Designing a minibinder for a ribosomal protein acetyltransferase

The binder covers a surface of [ribosomal protein bS18]-alanine N-acetyltransferase made of a helix, several strands and neighbouring loops, where aromatic and aliphatic side chains lie among charged ones. It has 77 residues and meets this surface with two helices. All structures and outcomes here are computer predictions, not measurements.

Target sequence: MTLADLPAVMVIEHESFTLPWSEEAFRNELTHNHFARYQIMEYRGETIGYAGMWTILDEAHVTNIAVRTAYRGRHLGEKLLRRMMDWAIELGMVRMTLEVRVSNIVARTLYEKMGFTPAGVRKGYYSDNHEDAIIMWCELPRSQSETGEGSEGSW

Starting binder: MSEEEEEKARKMRRYKRRLAEIDKAIVLLVEYMGLFAKVNPGDESEQANRQPKLQPRLLKKLYARRKKALAAMAALQ

A model of the two together, with the target as the first chain:
């Protein structure tokens, strides 16, 4: 994700969340947050989704996953999260975490399928309806570059 | 050096590197928290909807890991 992507990202943000981030908040996340890792998903030149995480030490903390309403139900949220997991592995992260609404059974089932397990509850976590969040963690496999293979035949 | 002394030295270098990474992360996080508060006054509600109190929780976690690393280094000496 770059600053040039923000107009399209803001369309998705406003349709996806009751209290969307401002464009300025996204701009500051991209330009001043050294932990931030953000990707967009494109289809036929259109930005149709985005995901973000913070990578701190050996952990990735998912901050955002959003897919345009018109493109939901096509496993694109799963593809986005898989891309974020692969990127976290490349960056040397050994585990990933996210929070999910207790009522969001579809997302919880998906995350469990992807290797996330429940690790706790944050009471009243979501300010819109005071819903609890389930904290979930996933162990990440080691990157091949992390095995320390400095190949003499390297490119 | 004996193999035992080499292992202690290797562990000490690893912990020192880890401590430096933790301290850098603390500095960067505190700097971003200060910037965020200035640019988004009252915007705690935006984070509260999706990632409430993420920044303070991560800072607390970084200090806990810092304390653990210092304790492990002290045990090697």
């Amino acid at each position: 994700m770059t600053l040039a992507d923000l107009p399209a990202v803001m369309v998705i943000e406003h349709e996806s969340f009751t209290l969307p981030w401002s464009e300025e908040a996204f701009r500051n996340e991209l330009t001043h947050n050294h932990f931030a890792r953000y990707q967009i998903m494109e289809y036929r030149g259109e930005t149709i989704g985005y995901a973000g995480m913070w990578t701190i030490l050996d952990e990735a903390h998912v901050t955002n996953i959003a897919v345009r309403t018109a493109y939901r139900g096509r496993h694109l949220g799963e593809k986005l999260l898989r891309r974020m997991m692969d990127w976290a592995i490349e960056l040397g992260m050994v585990r990933m975490t996210l929070e999910v609404r207790v009522s969001n059974i579809v997302a919880r089932t998906l995350y469990e399928k992807m290797g996330f397990t429940p690790a706790g509850v944050r009471k009243g976590y979501y300010s819109d309806n005071h819903e609890d969040a389930i904290i979930m963690w996933c162990e990440l496999p080691r990157s091949q570059s992390e095995t320390g293979e400095g190949s003499e035949g390297s490119w | 050096m004996s193999e035992e002394e080499e292992e202690k030295a290797r562990k000490m270098r690893r912990y020192k590197r880890r401590l430096a990474e933790i301290d850098k992360a603390i500095v960067l996080l505190v700097e971003y928290m200060g910037l965020f508060a200035k640019v988004n006054p009252g915007d705690e509600s935006e984070q509260a909807n999706r990632q409430p109190k993420l920044q303070p929780r991560l800072l607390k976690k970084l200090y806990a890991r810092r304390k653990k690393a210092l304790a492990a280094m002290a045990a090697l000496q």

Each step alters the running best and is compared with it. Residues belong to the binder unless assigned to the target.

1. Q: What does p.Ala25Val + p.Leu29Val do in the first helix? A: Predicted binding is weaker. Both positions still touch target Phe35, and Val25 adds target Ile56, but the shorter Val29 no longer reaches target Trp54. The binder shifts, and Gln51 loses its hydrogen bond to target Glu99. Either valine could be responsible, and neither is kept.

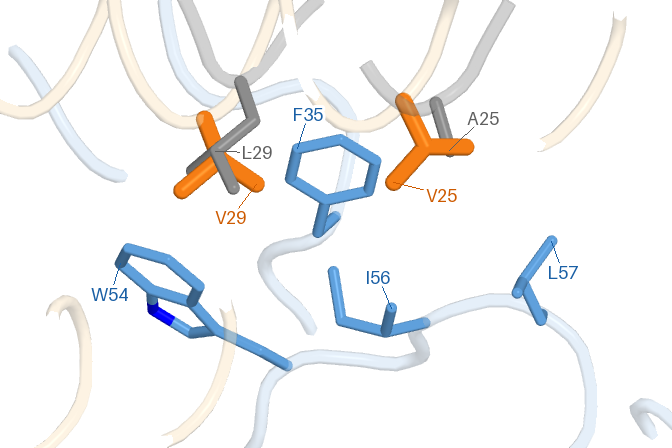
p.Ala25Val + p.Leu29Val beside target Phe35, Trp54 and Ile56, with old side chains gray, new ones orange and target residues blue. In every panel, a dashed line is a polar contact in that particular model; the description keeps to bonds found in a majority of the models.

2. Q: How does p.Leu54Val + p.Leu58Phe fare in the second helix? A: The pair weakens predicted binding and is dropped. Leu54 rests against target Trp54, which valine only grazes, while Phe58 keeps leucine's partners, target Trp54, Ile56 and His61. Lost reach at position 54 is a plausible cause, though the two changes are not separated.

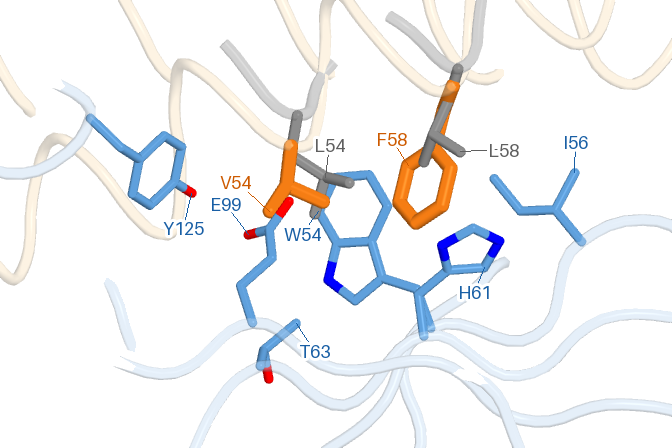
p.Leu54Val + p.Leu58Phe near target Trp54, Ile56 and His61.

3. Q: What follows from p.Arg50Lys, early in the second helix? A: Predicted binding is about the same, so arginine stays. It forms a salt bridge with target Glu13, hydrogen-bonds to target Asn64 and lies against target Phe17 and Trp21; lysine merely brushes target Leu19. The binder moves and Lys53 engages target Tyr125, perhaps compensating.

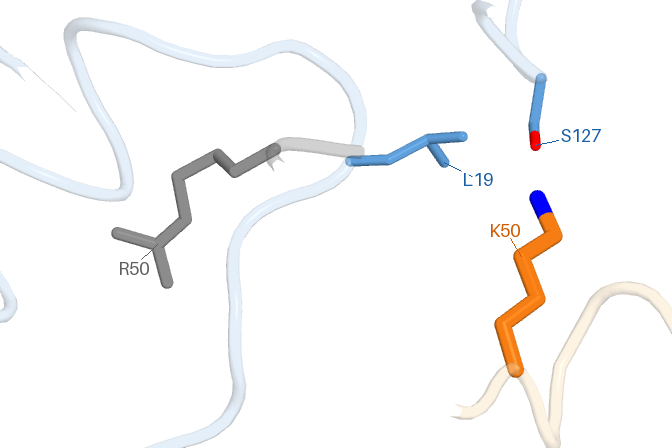
p.Arg50Lys near target Leu19 and Ser127, with the old binder superimposed on the new pose.

4. Q: And p.Gln55Met, midway along that helix? A: Predicted binding is stronger, making this the running best. Both side chains contact target Trp54, but methionine's flexible, nonpolar chain probably suits the indole ring better than a polar amide does. The binder also resettles, with Arg50 leaving target Glu13 and Phe17 for the backbone of target Thr63.

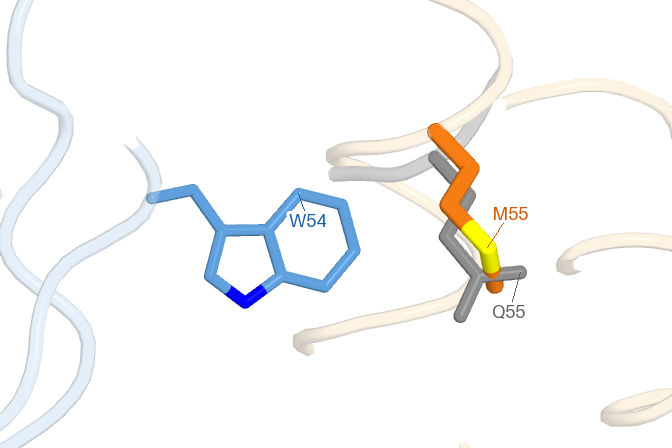
p.Gln55Met beside target Trp54.

5. Q: What happens with p.Tyr32Leu + p.Gln47Met, one in each helix? A: Predicted binding hardly moves, and the pair is set aside. Leu32 gives up tyrosine's hydrogen bond to target Glu29 and its contact with target His32, but adds target Phe35. Met47 keeps target Trp21 and adds target Thr63 and Asn64. Gains and losses may cancel.

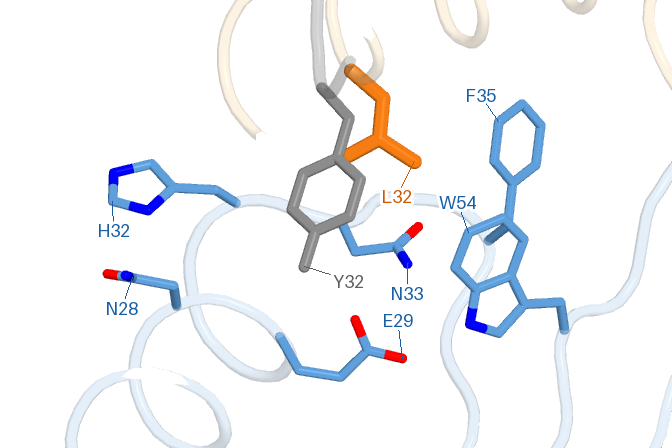
p.Tyr32Leu among target Glu29, His32, Phe35 and Trp54.

6. Q: What is the effect of p.Leu28Phe in the first helix? A: Predicted binding weakens, so leucine remains. The ring retains target His34 and Phe35 and adds target Asn33. However, Leu29 trades target Phe35 for Trp54, and Leu58 loses target Ile56, suggesting that the extra bulk disturbs nearby packing in this design.

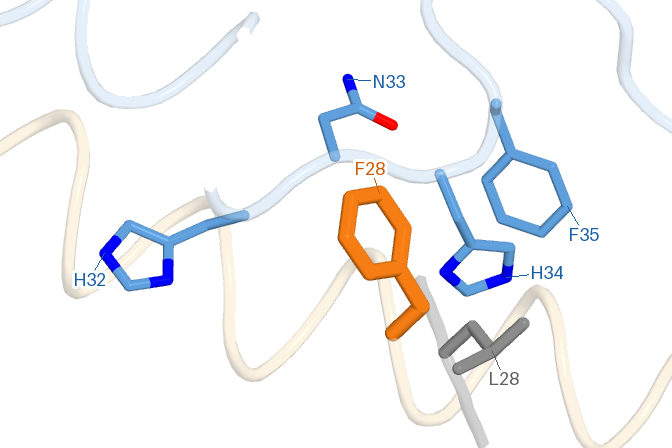
p.Leu28Phe beside target Asn33, His34 and Phe35.

7. Q: How does p.Arg65Lys play out, late in the second helix? A: Predicted binding is essentially unchanged, and the change is not kept. Arginine's salt bridges to target Asp58 and Glu59 disappear, along with its contact with target Trp155; lysine touches only target Leu57. Removing a repulsion from target Arg95 may offset the loss.

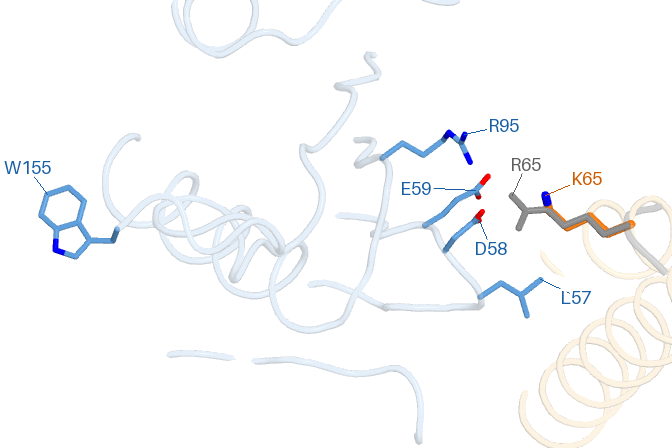
p.Arg65Lys near target Leu57, Asp58, Glu59 and Arg95.

8. Q: What about p.Leu62Ser, a turn earlier? A: Predicted binding stays level, and leucine is retained. Little serine scarcely reaches target Ile56 and Leu57, which leucine covers. Ala25 now touches both and Leu29 reaches target Ile56, so the first helix may be filling in.

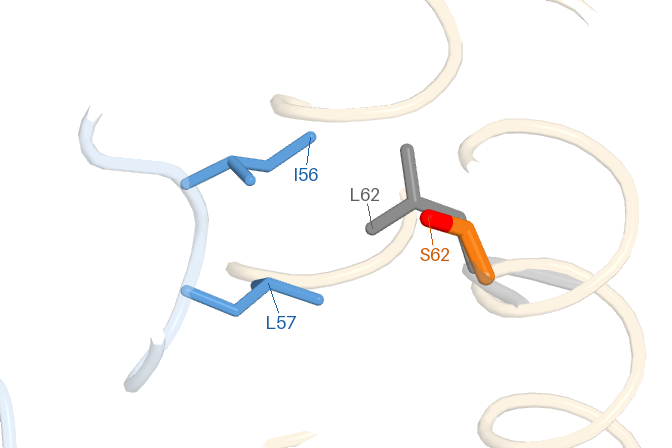
p.Leu62Ser beside target Ile56 and Leu57.

9. Q: What does p.Arg50Lys + p.Gln51Leu bring to the second helix? A: Stronger predicted binding, and both changes join the running best. Lys50 keeps the hydrogen bond to the backbone of target Thr63 and adds target Tyr125. Leu51, like glutamine, touches target Trp21 and Trp54, but offers these rings a nonpolar surface. Lysine alone is neutral in step 3, which points toward leucine, although that test uses an earlier design.

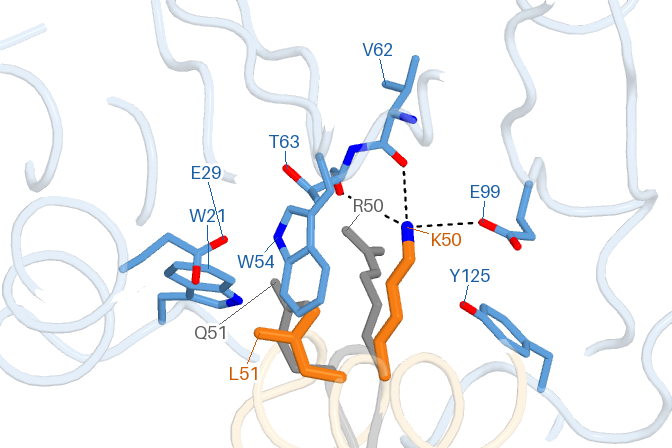
p.Arg50Lys + p.Gln51Leu near target Trp21, Trp54, Thr63 and Tyr125.

10. Q: How does p.Gln47Met + p.Leu51His compare, in the same stretch? A: Predicted binding is similar, so neither is adopted. Met47 stays on target Trp21 but loses glutamine's hydrogen bond to the backbone of target Thr63. His51 keeps both tryptophans, touches target Thr63 and hydrogen-bonds to target Glu29. A polar ring with a partner therefore seems acceptable here.

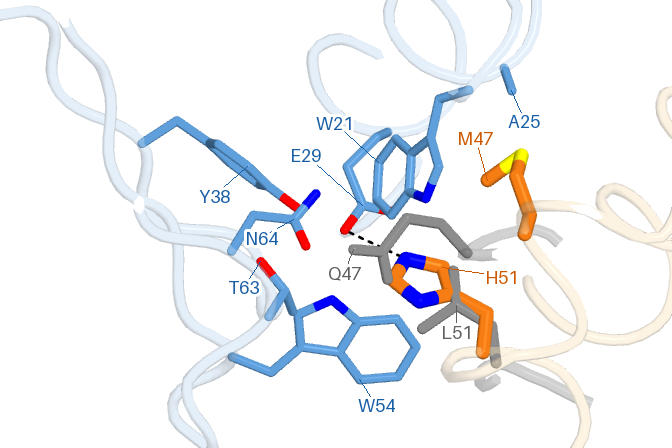
p.Gln47Met + p.Leu51His among target Trp21, Glu29, Trp54 and Thr63.

11. Q: What comes of p.Lys11Leu + p.Arg14Ile, early in the first helix? A: No real difference in predicted binding, and the running best stands. Neither position holds a steady contact with the target before or after, so the new hydrophobic side chains presumably have nothing to cover.

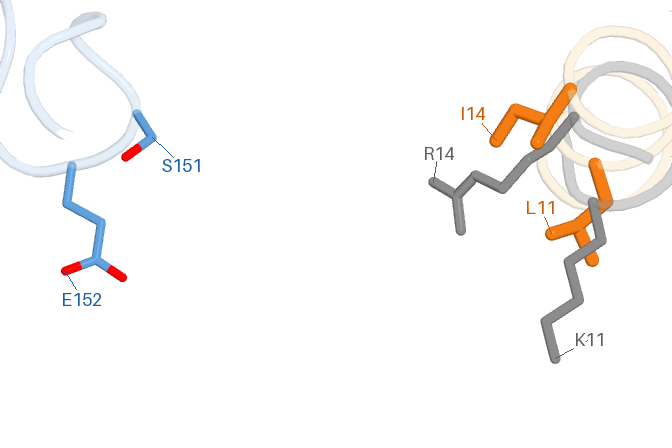
p.Lys11Leu + p.Arg14Ile with target Ser151 and Glu152.

12. Q: And p.Lys11His + p.Val39Asn, toward opposite ends of that helix? A: Predicted binding holds steady, and both are left behind. Position 11 still has no lasting partner. Val39 leans on target Glu24 and Asn28, while asparagine only skims them, suggesting that this contact contributes little.

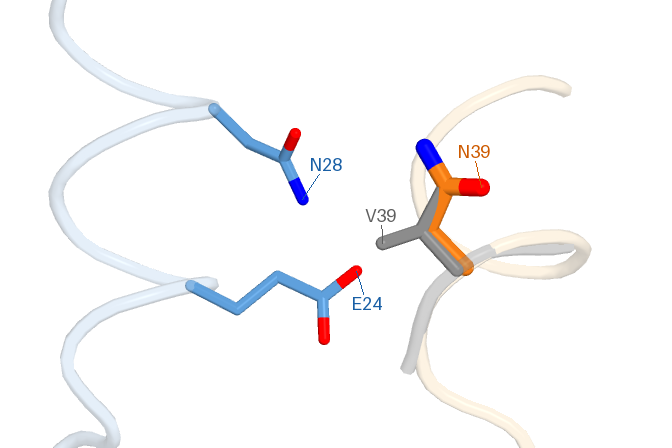
p.Val39Asn beside target Glu24 and Asn28.

13. Q: What does p.Glu21Leu + p.Leu35Ser do along the first helix? A: It strengthens predicted binding, and both changes carry forward. Glu21 hardly meets target Leu57, whereas Leu21 settles against target Trp155. Ser35 replaces leucine's contact with target His32 by a hydrogen bond to target Asn28. Each pairing makes chemical sense, nonpolar with aromatic and hydroxyl with amide, but the credit cannot be divided.

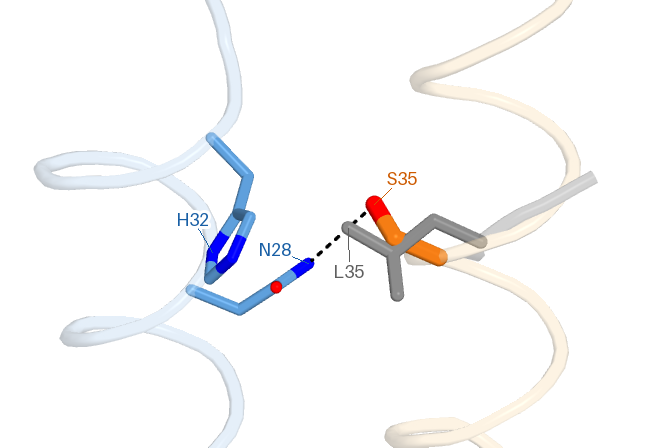
p.Leu35Ser near target Asn28 and His32.

14. Q: How does p.Pro52Ala fare within the second helix? A: Predicted binding becomes stronger, and alanine enters the running best. Neither residue has a steady target contact here. Elsewhere, Ala25 gains target Ile56, Leu51 gains target Thr63, and Lys53 hydrogen-bonds to the backbone of target Tyr125. Proline lacks the backbone NH that helices rely on, so alanine may let this helix seat more regularly.

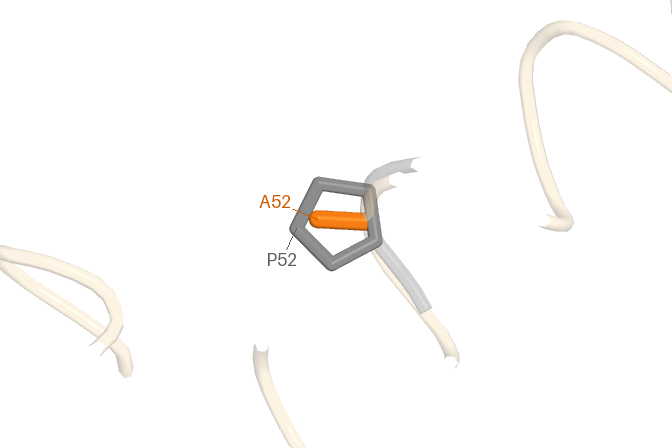
p.Pro52Ala, with no target residue close enough to be drawn.

15. Q: What follows from p.Glu46Met + p.Leu58Glu in the second helix? A: Predicted binding is much as before, and the pair is not kept. Met46 preserves a backbone hydrogen bond with target Leu19 and packs against target Leu19, Tyr126 and Asp128, removing a like-charge pairing with the last. Glu58 loses target Trp54 and His61, keeps target Ile56 and brings negative charge near target Glu59. These effects might balance, though step 18 offers another test of methionine.

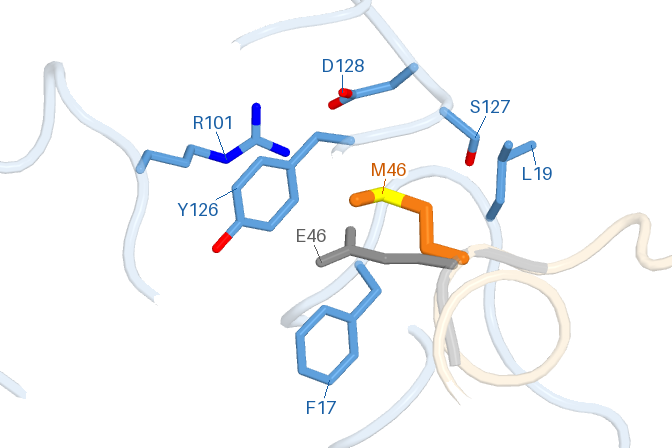
p.Glu46Met beside target Leu19, Tyr126 and Asp128.

16. Q: What happens with p.Leu28Phe + p.Lys61Phe, one in each helix? A: Predicted binding shows no clear change, so both are discarded. Phe28 keeps leucine's partners, target His34 and Phe35. Phe61 exchanges a salt bridge with target Glu59 for packing against that residue and target Leu57, and Arg65 also loses its bridge to target Glu59. The cost of Phe28 in step 6 is either offset or dependent on its surroundings.

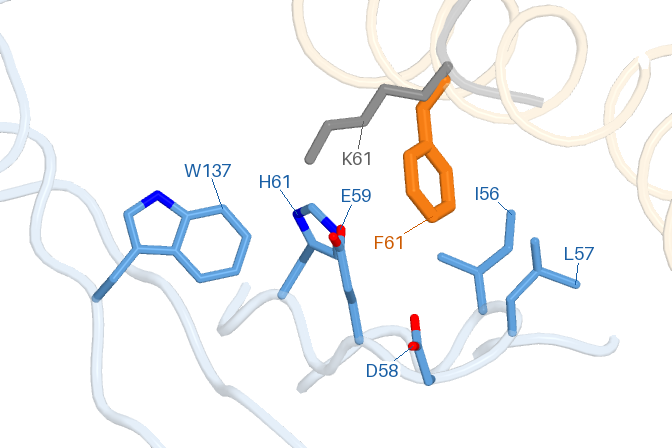
p.Lys61Phe near target Leu57 and Glu59.

17. Q: How about p.Val39Leu + p.Leu58Trp, again one per helix? A: The result is weaker predicted binding, and the running best stays. Leu39 keeps target Glu24 and Asn28 but loses target Ala25. Trp58 keeps target Ile56 but leaves target Trp54 and His61 for Glu59. Glu58 loses the same partners without a net penalty, so bulk may matter more than those contacts, though either change could be at fault.

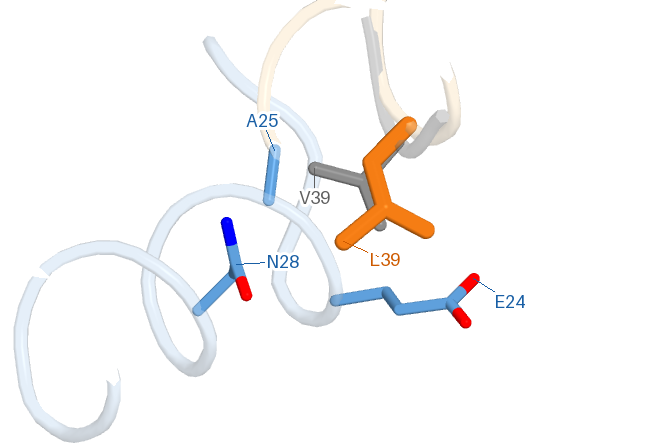
p.Val39Leu beside target Glu24, Ala25 and Asn28.

18. Q: What does p.Ser35Gln + p.Glu46Met do, on either side of the loop between helices? A: Predicted binding is about equal, and neither is taken up. Gln35 drops the hydrogen bond to target Asn28 and rests on target His32. Met46 keeps its backbone bond to target Leu19 and again meets target Tyr126 and Asp128. Relieving that charge repulsion brings no net gain in either pairing.

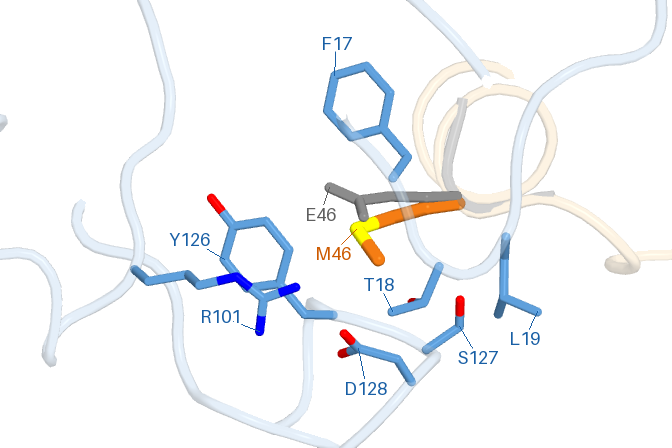
p.Glu46Met near target Leu19, Tyr126 and Asp128.

The overall best is the design from step 14, carrying p.Glu21Leu + p.Leu35Ser + p.Arg50Lys + p.Gln51Leu + p.Pro52Ala + p.Gln55Met. Its predicted binding is far stronger than the starting binder's, and its interface is modelled with confidence.

Final binder: MSEEEEEKARKMRRYKRRLALIDKAIVLLVEYMGSFAKVNPGDESEQANKLAKLMPRLLKKLYARRKKALAAMAALQ

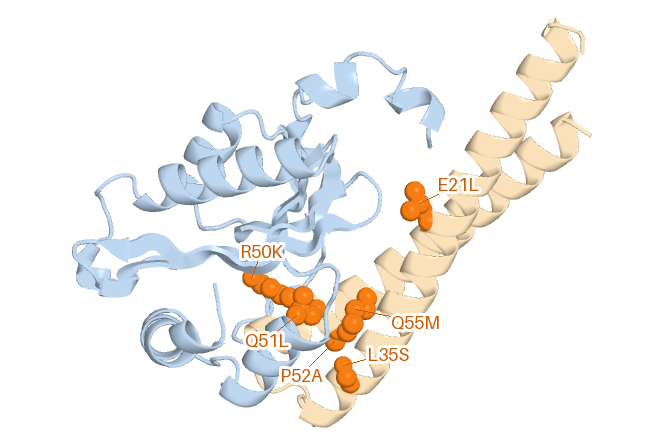
The final complex, with the target pale blue, the binder pale orange and side chains that differ from the start as orange spheres.

The predictions favor a nonpolar core around target Trp54, supplied by Leu51, Leu54, Met55 and Leu58, with histidine tolerated at 51. Alongside it, Ala25, Leu28 and Leu29 cover target Phe35. They also favor alanine over proline at 52, and Leu21 against target Trp155 together with Ser35 hydrogen-bonded to target Asn28.

Around the edge, Tyr32 bonds to target Glu29, Lys50 and Lys53 meet target Tyr125, and Arg57, Lys61 and Arg65 pair with target Glu99, Glu59 and Asp58. Positions 32, 61, 62 and 65 each accept a substitution with little predicted effect, as do 11 and 14, away from the interface. The predictions argue against valines at 25 and 29 together, and for caution with shortening Leu54 or putting large rings at 28 or 58, though most of that evidence comes from paired changes.